The target is a helicase-associated domain-containing protein from Bacteroidales.

Target sequence: MTQDEKWMLKYNEVVVFIETNHRNPSRHRLEEHDMLNWVKANRKVMNAGKMRPERVEAFGRLMALMEEYKRKNQYE

Starting nanobody, numbered sequentially along the chain: QLQLVESGGGLVQAGGSLRLSCTASGSTIVMGWFRQGPGKEREFVAVIITSSGRTYYVDSVKGRFTISRDNAKNTLYLQMNSLKSEDTAVYYCAAASISYRGPFYWGKGTRVTVSS

The predicted pose of the binder on its target:
């Protein structure tokens, strides 16, 4: 499996998790830490200027999705 | 189809400031700025999440550049302060549309040249 395919599989895993569970992965659930660590690592890659533009596009959509559920969960 | 039109590029001396604008023809969920310097690949500069206003920046511009958006005008801005010669690049506006998972839509770019 190529590195691009691995990246897209993990991206899709995180997106599907959020859409299915209607919440972001939780820091309080050990089985969800891998998804949070993946997001954190990719944000560092983006901040360092090393993320390819097409990955910034996909990652930007994920960040927007996570912001929606962060705001919703804050008030529930 | 989303159309993006940049403006505001030009020649500026090091230490100076410049403000880029980008008008989008439709709804977006993410908008951002990228740049391509001479002999370099296109790189991320900053993004803003349309719904929340949350911003993210490449480390090399933090504290100097500010991304913002006027929701009523559907216009993205990049305020660039304390410009350096390494900021010389073609700056591209990019956006993801609200309902489609396809690639970013891109503007044609606006050139920023920082002279010493």
């Amino acid at each position: 499996m190529t590195q691009d395919e691995k990246w897209m599989l993990k991206y899709n895993e995180v997106v599907v998790f959020i859409e299915t569970n209607h919440r972001n992965p939780s820091r309080h659930r050990l089985e969800e830490h891998d998804m949070l660590n993946w997001v954190k690592a990719n944000r560092k890659v983006m901040n360092a200027g090393k993320m390819r533009p097409e990955r910034v596009e996909a990652f930007g959509r994920l960040m927007a999705l996570m912001e929606e559920y962060k705001r919703k969960n804050q008030y529930e | 189809q989303l159309q993006l039109v940049e403006s505001g590029g030009g020649l500026v001396q090091a230490g100076g400031s410049l403000r880029l604008s980008c008008t989008a023809s439709g709804s977006t969920i993410v908008m951002g700025w990228f740049r391509q310097g001479p002999g370099k690949e296109r790189e991320f500069v900053a993004v803003i999440i349309t719904s929340s206003g949350r911003t993210y920046y490449v480390d090399s511009v933090k504290g100097r550049f500010t991304i913002s958006r006027d929701n009523a005008k559907n216009t993205l801005y990049l305020q660039m302060n304390s410009l350096k010669s390494e900021d010389t690049a073609v700056y591209y506006c990019a956006a993801a549309s609200i309902s489609y998972r396809g690639p970013f839509y891109w503007g044609k770019g606006t050139r920023v040249t920082v002279s010493s």

All structures and binding outcomes here are computed predictions, with no measured affinities behind them.

The first variant changed binder serine 97 to glutamate and phenylalanine 104 to arginine. Ser97 had made a backbone hydrogen bond to target Arg61, and Phe104 had rested against target Val56 and Glu57. Predicted affinity was lower than for the starting design, which remained the parent, the best design so far. No reliable pose emerged. Losing the aromatic packing may have mattered, but the two changes could not be separated.

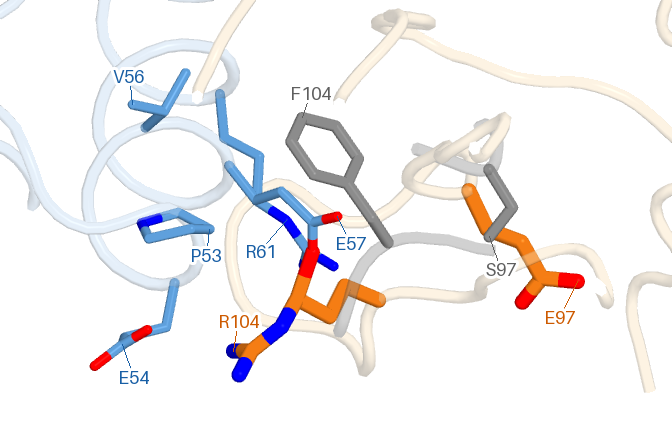
Binder serine 97 to glutamate and phenylalanine 104 to arginine, with old side chains gray, new ones orange, and target residues, including Val56, Glu57 and Arg61, blue. Dashes in these pictures mark polar contacts in a single prediction; the text follows the consensus of the predictions, so the two can differ.

Changing binder arginine 101 to alanine replaced a residue that formed a salt bridge with target Glu19. Predicted binding was weaker. The binder could not be placed with confidence, but a methyl group cannot pair with a carboxylate, which may explain the loss.

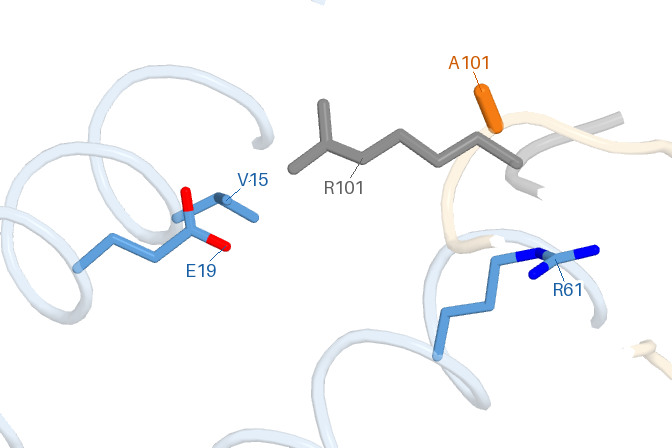
Binder arginine 101 to alanine, with target Val15, Glu19 and Arg61.

The same partner of target Glu19 was next changed from arginine 101 to tyrosine. This was predicted to destabilize the complex. The pose was again uncertain. Since neither a small nor a large neutral residue substituted for arginine, its charge probably mattered in this parent.

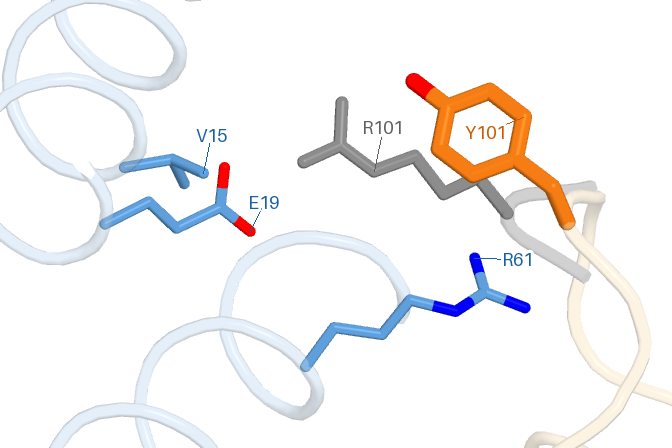
Binder arginine 101 to tyrosine, with target Val15, Glu19 and Arg61.

Binder isoleucine 49 to phenylalanine altered a side chain lying against Met63, Ala64 and Glu67 on a target helix. The predicted loss was large. No dependable pose was found; the rigid ring may have been too bulky for the space that isoleucine filled.

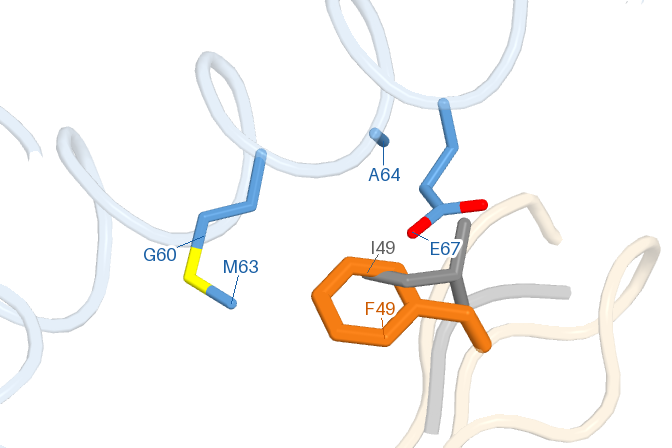
Binder isoleucine 49 to phenylalanine, with target Gly60, Met63, Ala64 and Glu67.

Binder isoleucine 98 to proline involved a residue with no lasting target contact. Predicted affinity was higher, and this variant became the parent. Proline made no steady contact either, so contacts did not explain the gain. Its ring restricts the backbone and may have steadied the loop that bonded to target Arg61.

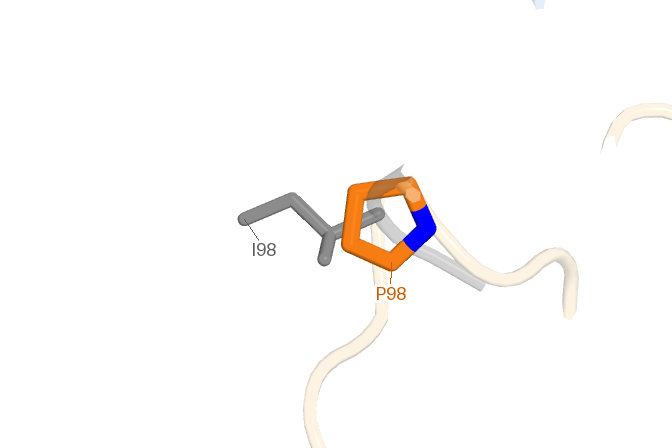
Binder isoleucine 98 to proline, with no target residue near enough to draw.

Binder phenylalanine 104 to tyrosine added a hydroxyl to the ring that touched target Val56 and Glu57. The change was expected to reduce affinity. Tyrosine kept only the Glu57 contact, and binder Val30 left target Gly60, although binder Tyr100 reached target Ala64. Accommodating the hydroxyl probably shifted the ring off its hydrophobic partner.

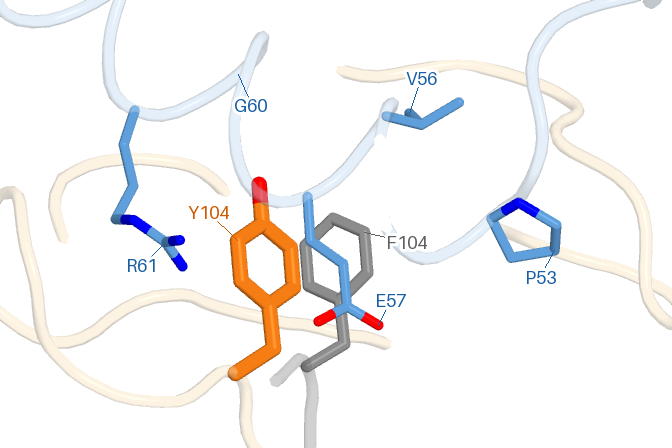
Binder phenylalanine 104 to tyrosine, with target Val56, Glu57 and Gly60.

The next variant combined binder isoleucine 29 to aspartate with alanine 96 to histidine. In the parent, both residues leaned on target Arg61. Predicted binding was much weaker. Without a trustworthy pose, lost nonpolar contact at position 29 and crowding at position 96 both remained possible causes.

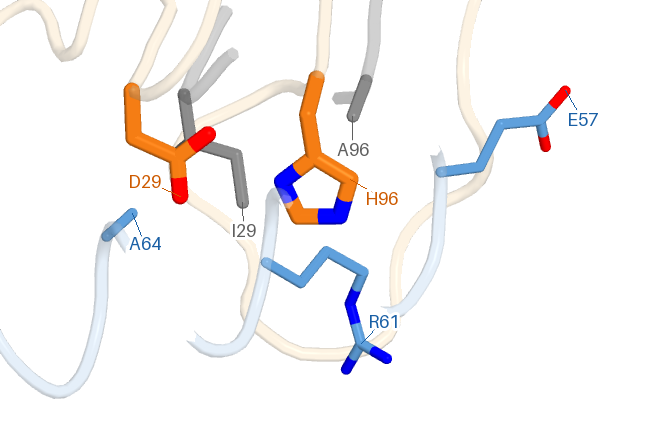
Binder isoleucine 29 to aspartate and alanine 96 to histidine, with target Glu57, Arg61 and Ala64.

Binder isoleucine 29 to valine was paired with serine 51 to tryptophan. Ile29 had contacted target Arg61, while Ser51 had hydrogen-bonded to target Glu68. The pair was predicted to stabilize the complex, and both changes were carried forward. Trp51 lay across target Glu67, Glu68 and Arg71, Val29 only grazed target Arg61 and Ala64, and binder Ala96 loosened from Arg61. The broad indole plausibly suited the aliphatic stems of those charged residues, but neither change could be credited alone.

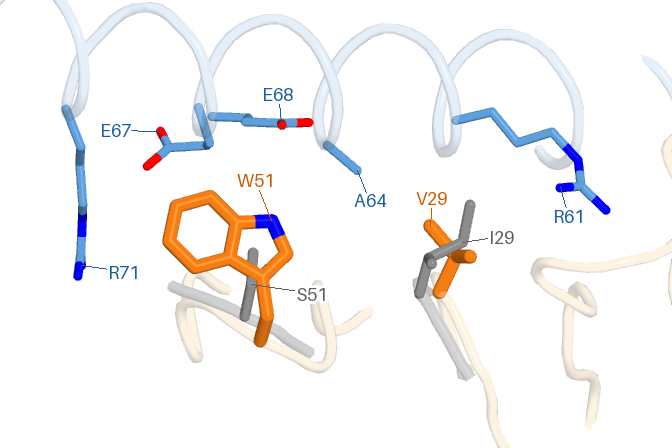
Binder isoleucine 29 to valine and serine 51 to tryptophan, with target Arg61, Ala64, Glu67, Glu68 and Arg71.

Binder alanine 96 to tryptophan came with arginine 101 to aspartate. Ala96 had brushed target Glu57 and Arg61, and Arg101 had paired with target Glu19. Predicted affinity was far lower. The pose was unresolved; excess bulk at position 96, repulsion between the aspartate and Glu19, or both could have been responsible.

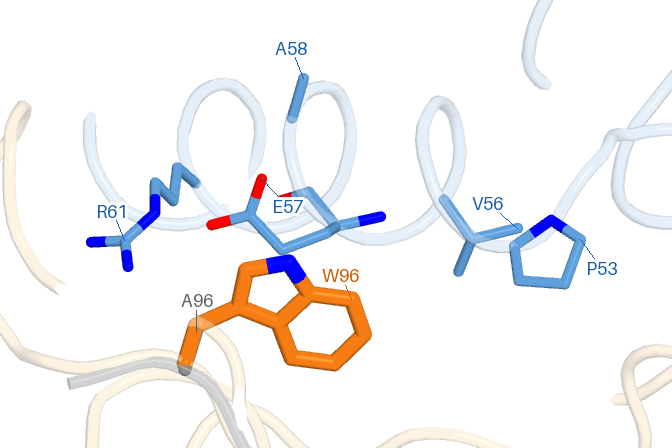
Binder alanine 96 to tryptophan, laid onto the parent's pose, with target Val56, Glu57 and Arg61.

Binder valine 30 to tyrosine enlarged the residue sitting on target Gly60. The result was a large predicted loss. Tyrosine hydrogen-bonded to the backbone of target Val56 and Glu57 and pressed against Glu57, Gly60 and Arg61. However, binder Phe104 lost Val56, and a backbone bond to Arg61 passed from binder Tyr100 to Gly102. The ring apparently made its contacts at its neighbors' expense.

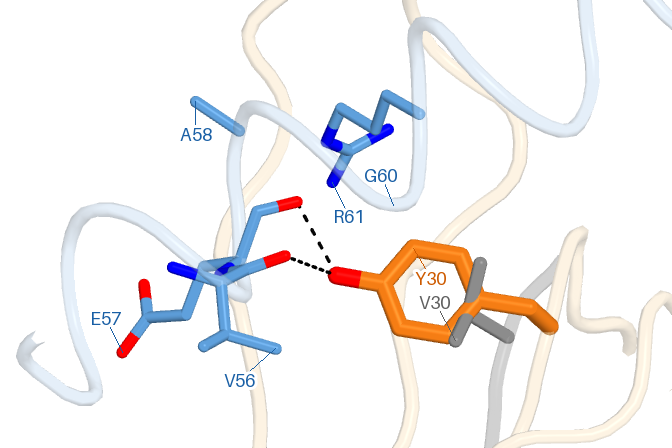
Binder valine 30 to tyrosine, with target Val56, Glu57, Gly60 and Arg61.

Binder proline 103 to glycine replaced a residue in faint contact with target Glu57. Predicted affinity was essentially unchanged, and the parent was kept. Glycine touched Glu57 just as lightly, while binder Arg101 approached the likewise positive target Arg61. The proline ring seemed to contribute little.

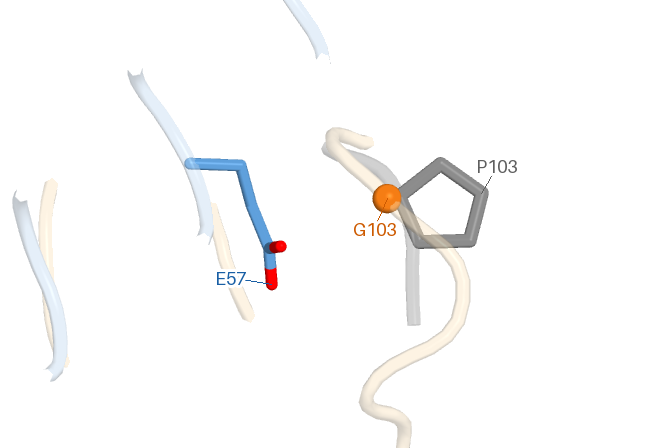
Binder proline 103 to glycine, with target Glu57.

Another variant joined binder arginine 101 to leucine with phenylalanine 104 to isoleucine. The old residues had supplied the salt bridge to target Glu19 and the packing against target Val56 and Glu57. The pair was predicted to destabilize the complex severely. No pose was convincing, but the result agreed with the earlier losses at each position.

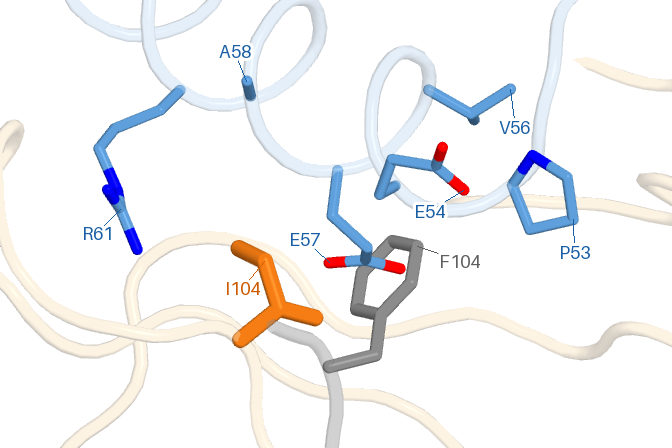
Binder phenylalanine 104 to isoleucine, with target Pro53, Val56 and Glu57.

Binder arginine 54 to serine shortened a residue that lay against target Glu67 and formed a salt bridge with it, close to target Lys70. Predicted binding was stronger, and the variant became the parent. Ser54 hydrogen-bonded to Glu67, as binder Ser52 and Tyr56 now did, and binder Ile49 regained its packing there. The small hydroxyl side chain probably relieved repulsion from Lys70 and let its neighbors gather around the glutamate.

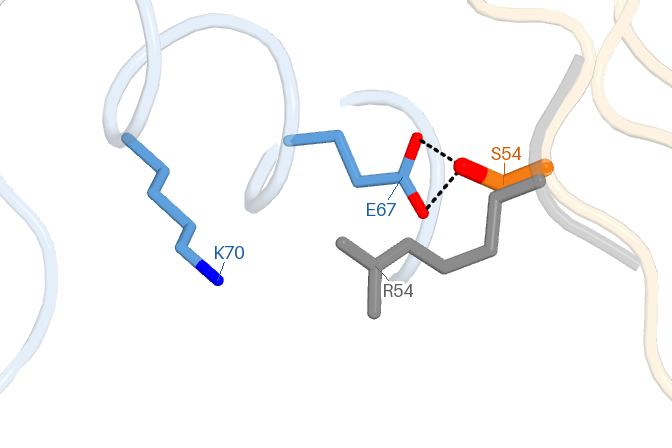
Binder arginine 54 to serine, with target Glu67 and Lys70.

Binder tyrosine 56 to leucine was combined with alanine 96 to lysine. Tyr56 had covered target Arg43, Met46 and Met63 and bonded to Glu67; Ala96 had skimmed target Glu57 and Arg61. The changes were expected to reduce affinity sharply. The binder had no well-defined placement. Leucine lacks both ring and hydroxyl, and lysine may have been too long, so either could have contributed.

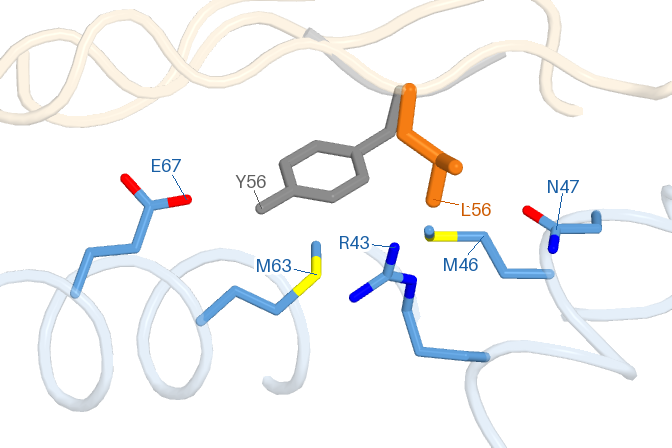
Binder tyrosine 56 to leucine, laid onto the parent's pose, with target Arg43, Met46, Met63 and Glu67.

Binder proline 103 to glycine was then made in the newer parent, where proline still grazed target Glu57. Predicted binding was about the same, and proline stayed. Glycine kept the light contact, binder Trp51 bonded to the backbone of target Ala64, and binder Arg101 neared target Arg61. These shifts were presumably minor or offsetting.

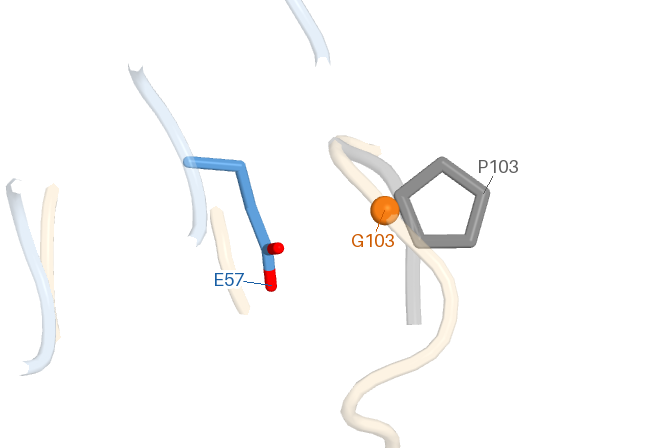
Binder proline 103 to glycine, beside target Glu57.

Binder tryptophan 51 to serine removed the ring spanning target Glu67, Glu68 and Arg71. Predicted affinity hardly moved, and the parent was retained. Serine only just reached Arg71, suggesting that tryptophan's wider contact was dispensable, at least with Ser54 present.

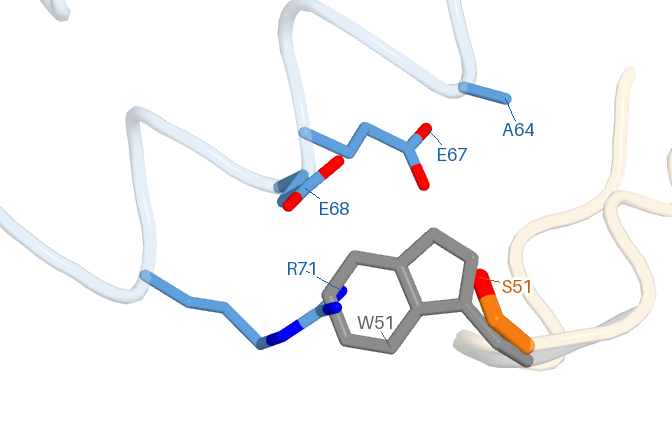
Binder tryptophan 51 to serine, with target Glu67, Glu68 and Arg71.

Binder tyrosine 100 to leucine accompanied arginine 101 to glycine. The Tyr100 backbone had bonded to target Arg61, while Arg101 by now only brushed target Tyr11 and Arg61. Predicted binding was far weaker. Neither new residue held a steady contact, and the backbone of binder Ser99 bonded to Arg61 instead. With no salt bridge to lose in this parent, a reshaped or more flexible loop was a plausible cause.

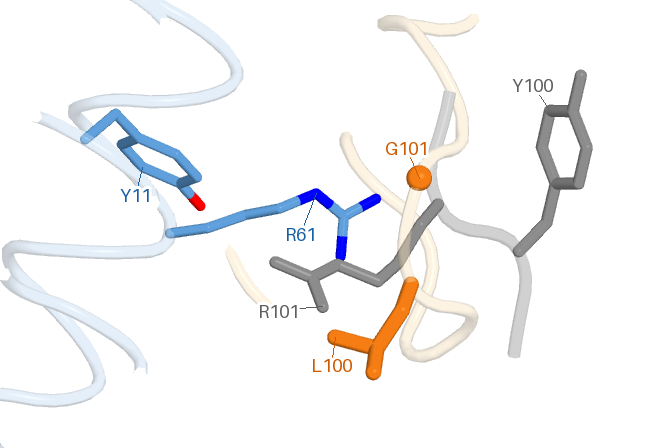
Binder tyrosine 100 to leucine and arginine 101 to glycine, with target Tyr11 and Arg61.

Binder serine 54 to asparagine was paired with proline 103 to asparagine. Ser54 had bonded to target Glu67, and Pro103 had lightly touched target Glu57. A large predicted loss followed. Asn54 kept the bond and also rested on Glu67, Asn103 grazed target Glu54 and Glu57, and binder Ala96 settled against Glu57. These contacts did not account for the loss.

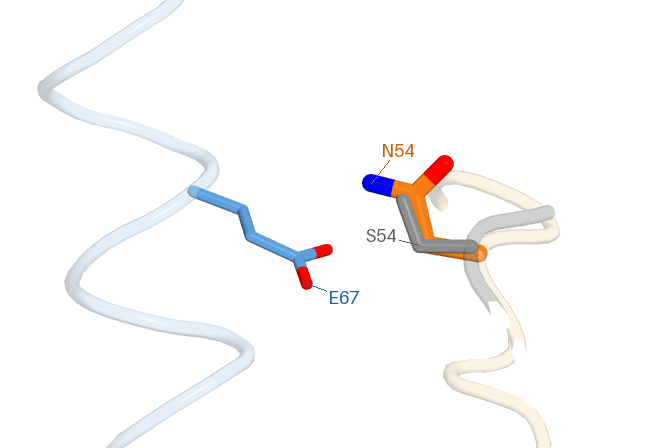
Binder serine 54 to asparagine, with target Glu67.

The best design overall carried isoleucine 29 to valine, serine 51 to tryptophan, arginine 54 to serine and isoleucine 98 to proline. Its interface was confidently modelled, and its predicted binding was much stronger than that of the start.

Final sequence: QLQLVESGGGLVQAGGSLRLSCTASGSTVVMGWFRQGPGKEREFVAVIITWSGSTYYVDSVKGRFTISRDNAKNTLYLQMNSLKSEDTAVYYCAAASPSYRGPFYWGKGTRVTVSS

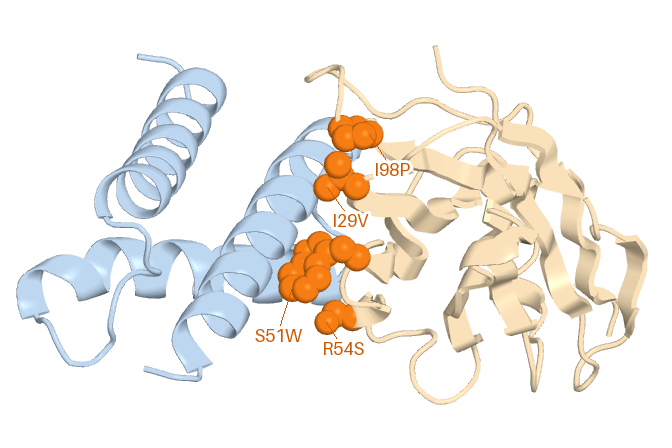
The final complex, with the target pale blue, the binder pale orange, and side chains that differ from the start as orange spheres.

Against this target, the predictions favor closely fitted nonpolar side chains along the helices: binder Val30 on target Gly60, Ile49 on target Met63 and Ala64, and Phe104 on target Val56 and Glu57. Binder Tyr56 offers a ring to target Arg43, Met46 and Met63, though it was never changed alone. Binder Phe34, Phe44 and Trp106 cover the target patch of Met46, Pro53 and Val56, and binder Asp59 pairs backbones with target Asn47; these positions went untested.

Around target Glu67, the predictions favor hydroxyl groups from binder Ser52, Ser54 and Tyr56, with no positive side chain at position 54 beside target Lys70. Target Arg61 is met by the backbone of binder Ser97 and Tyr100, in a loop that fared best with Pro98 and Arg101. Binder position 51 accepts tryptophan or serine, and position 103 proline or glycine. The changes to avoid in the binder are aromatic rings at 30 or 49, a hydroxyl on the ring at 104, replacement of Arg101 and, on the evidence of paired changes only, large side chains at 96.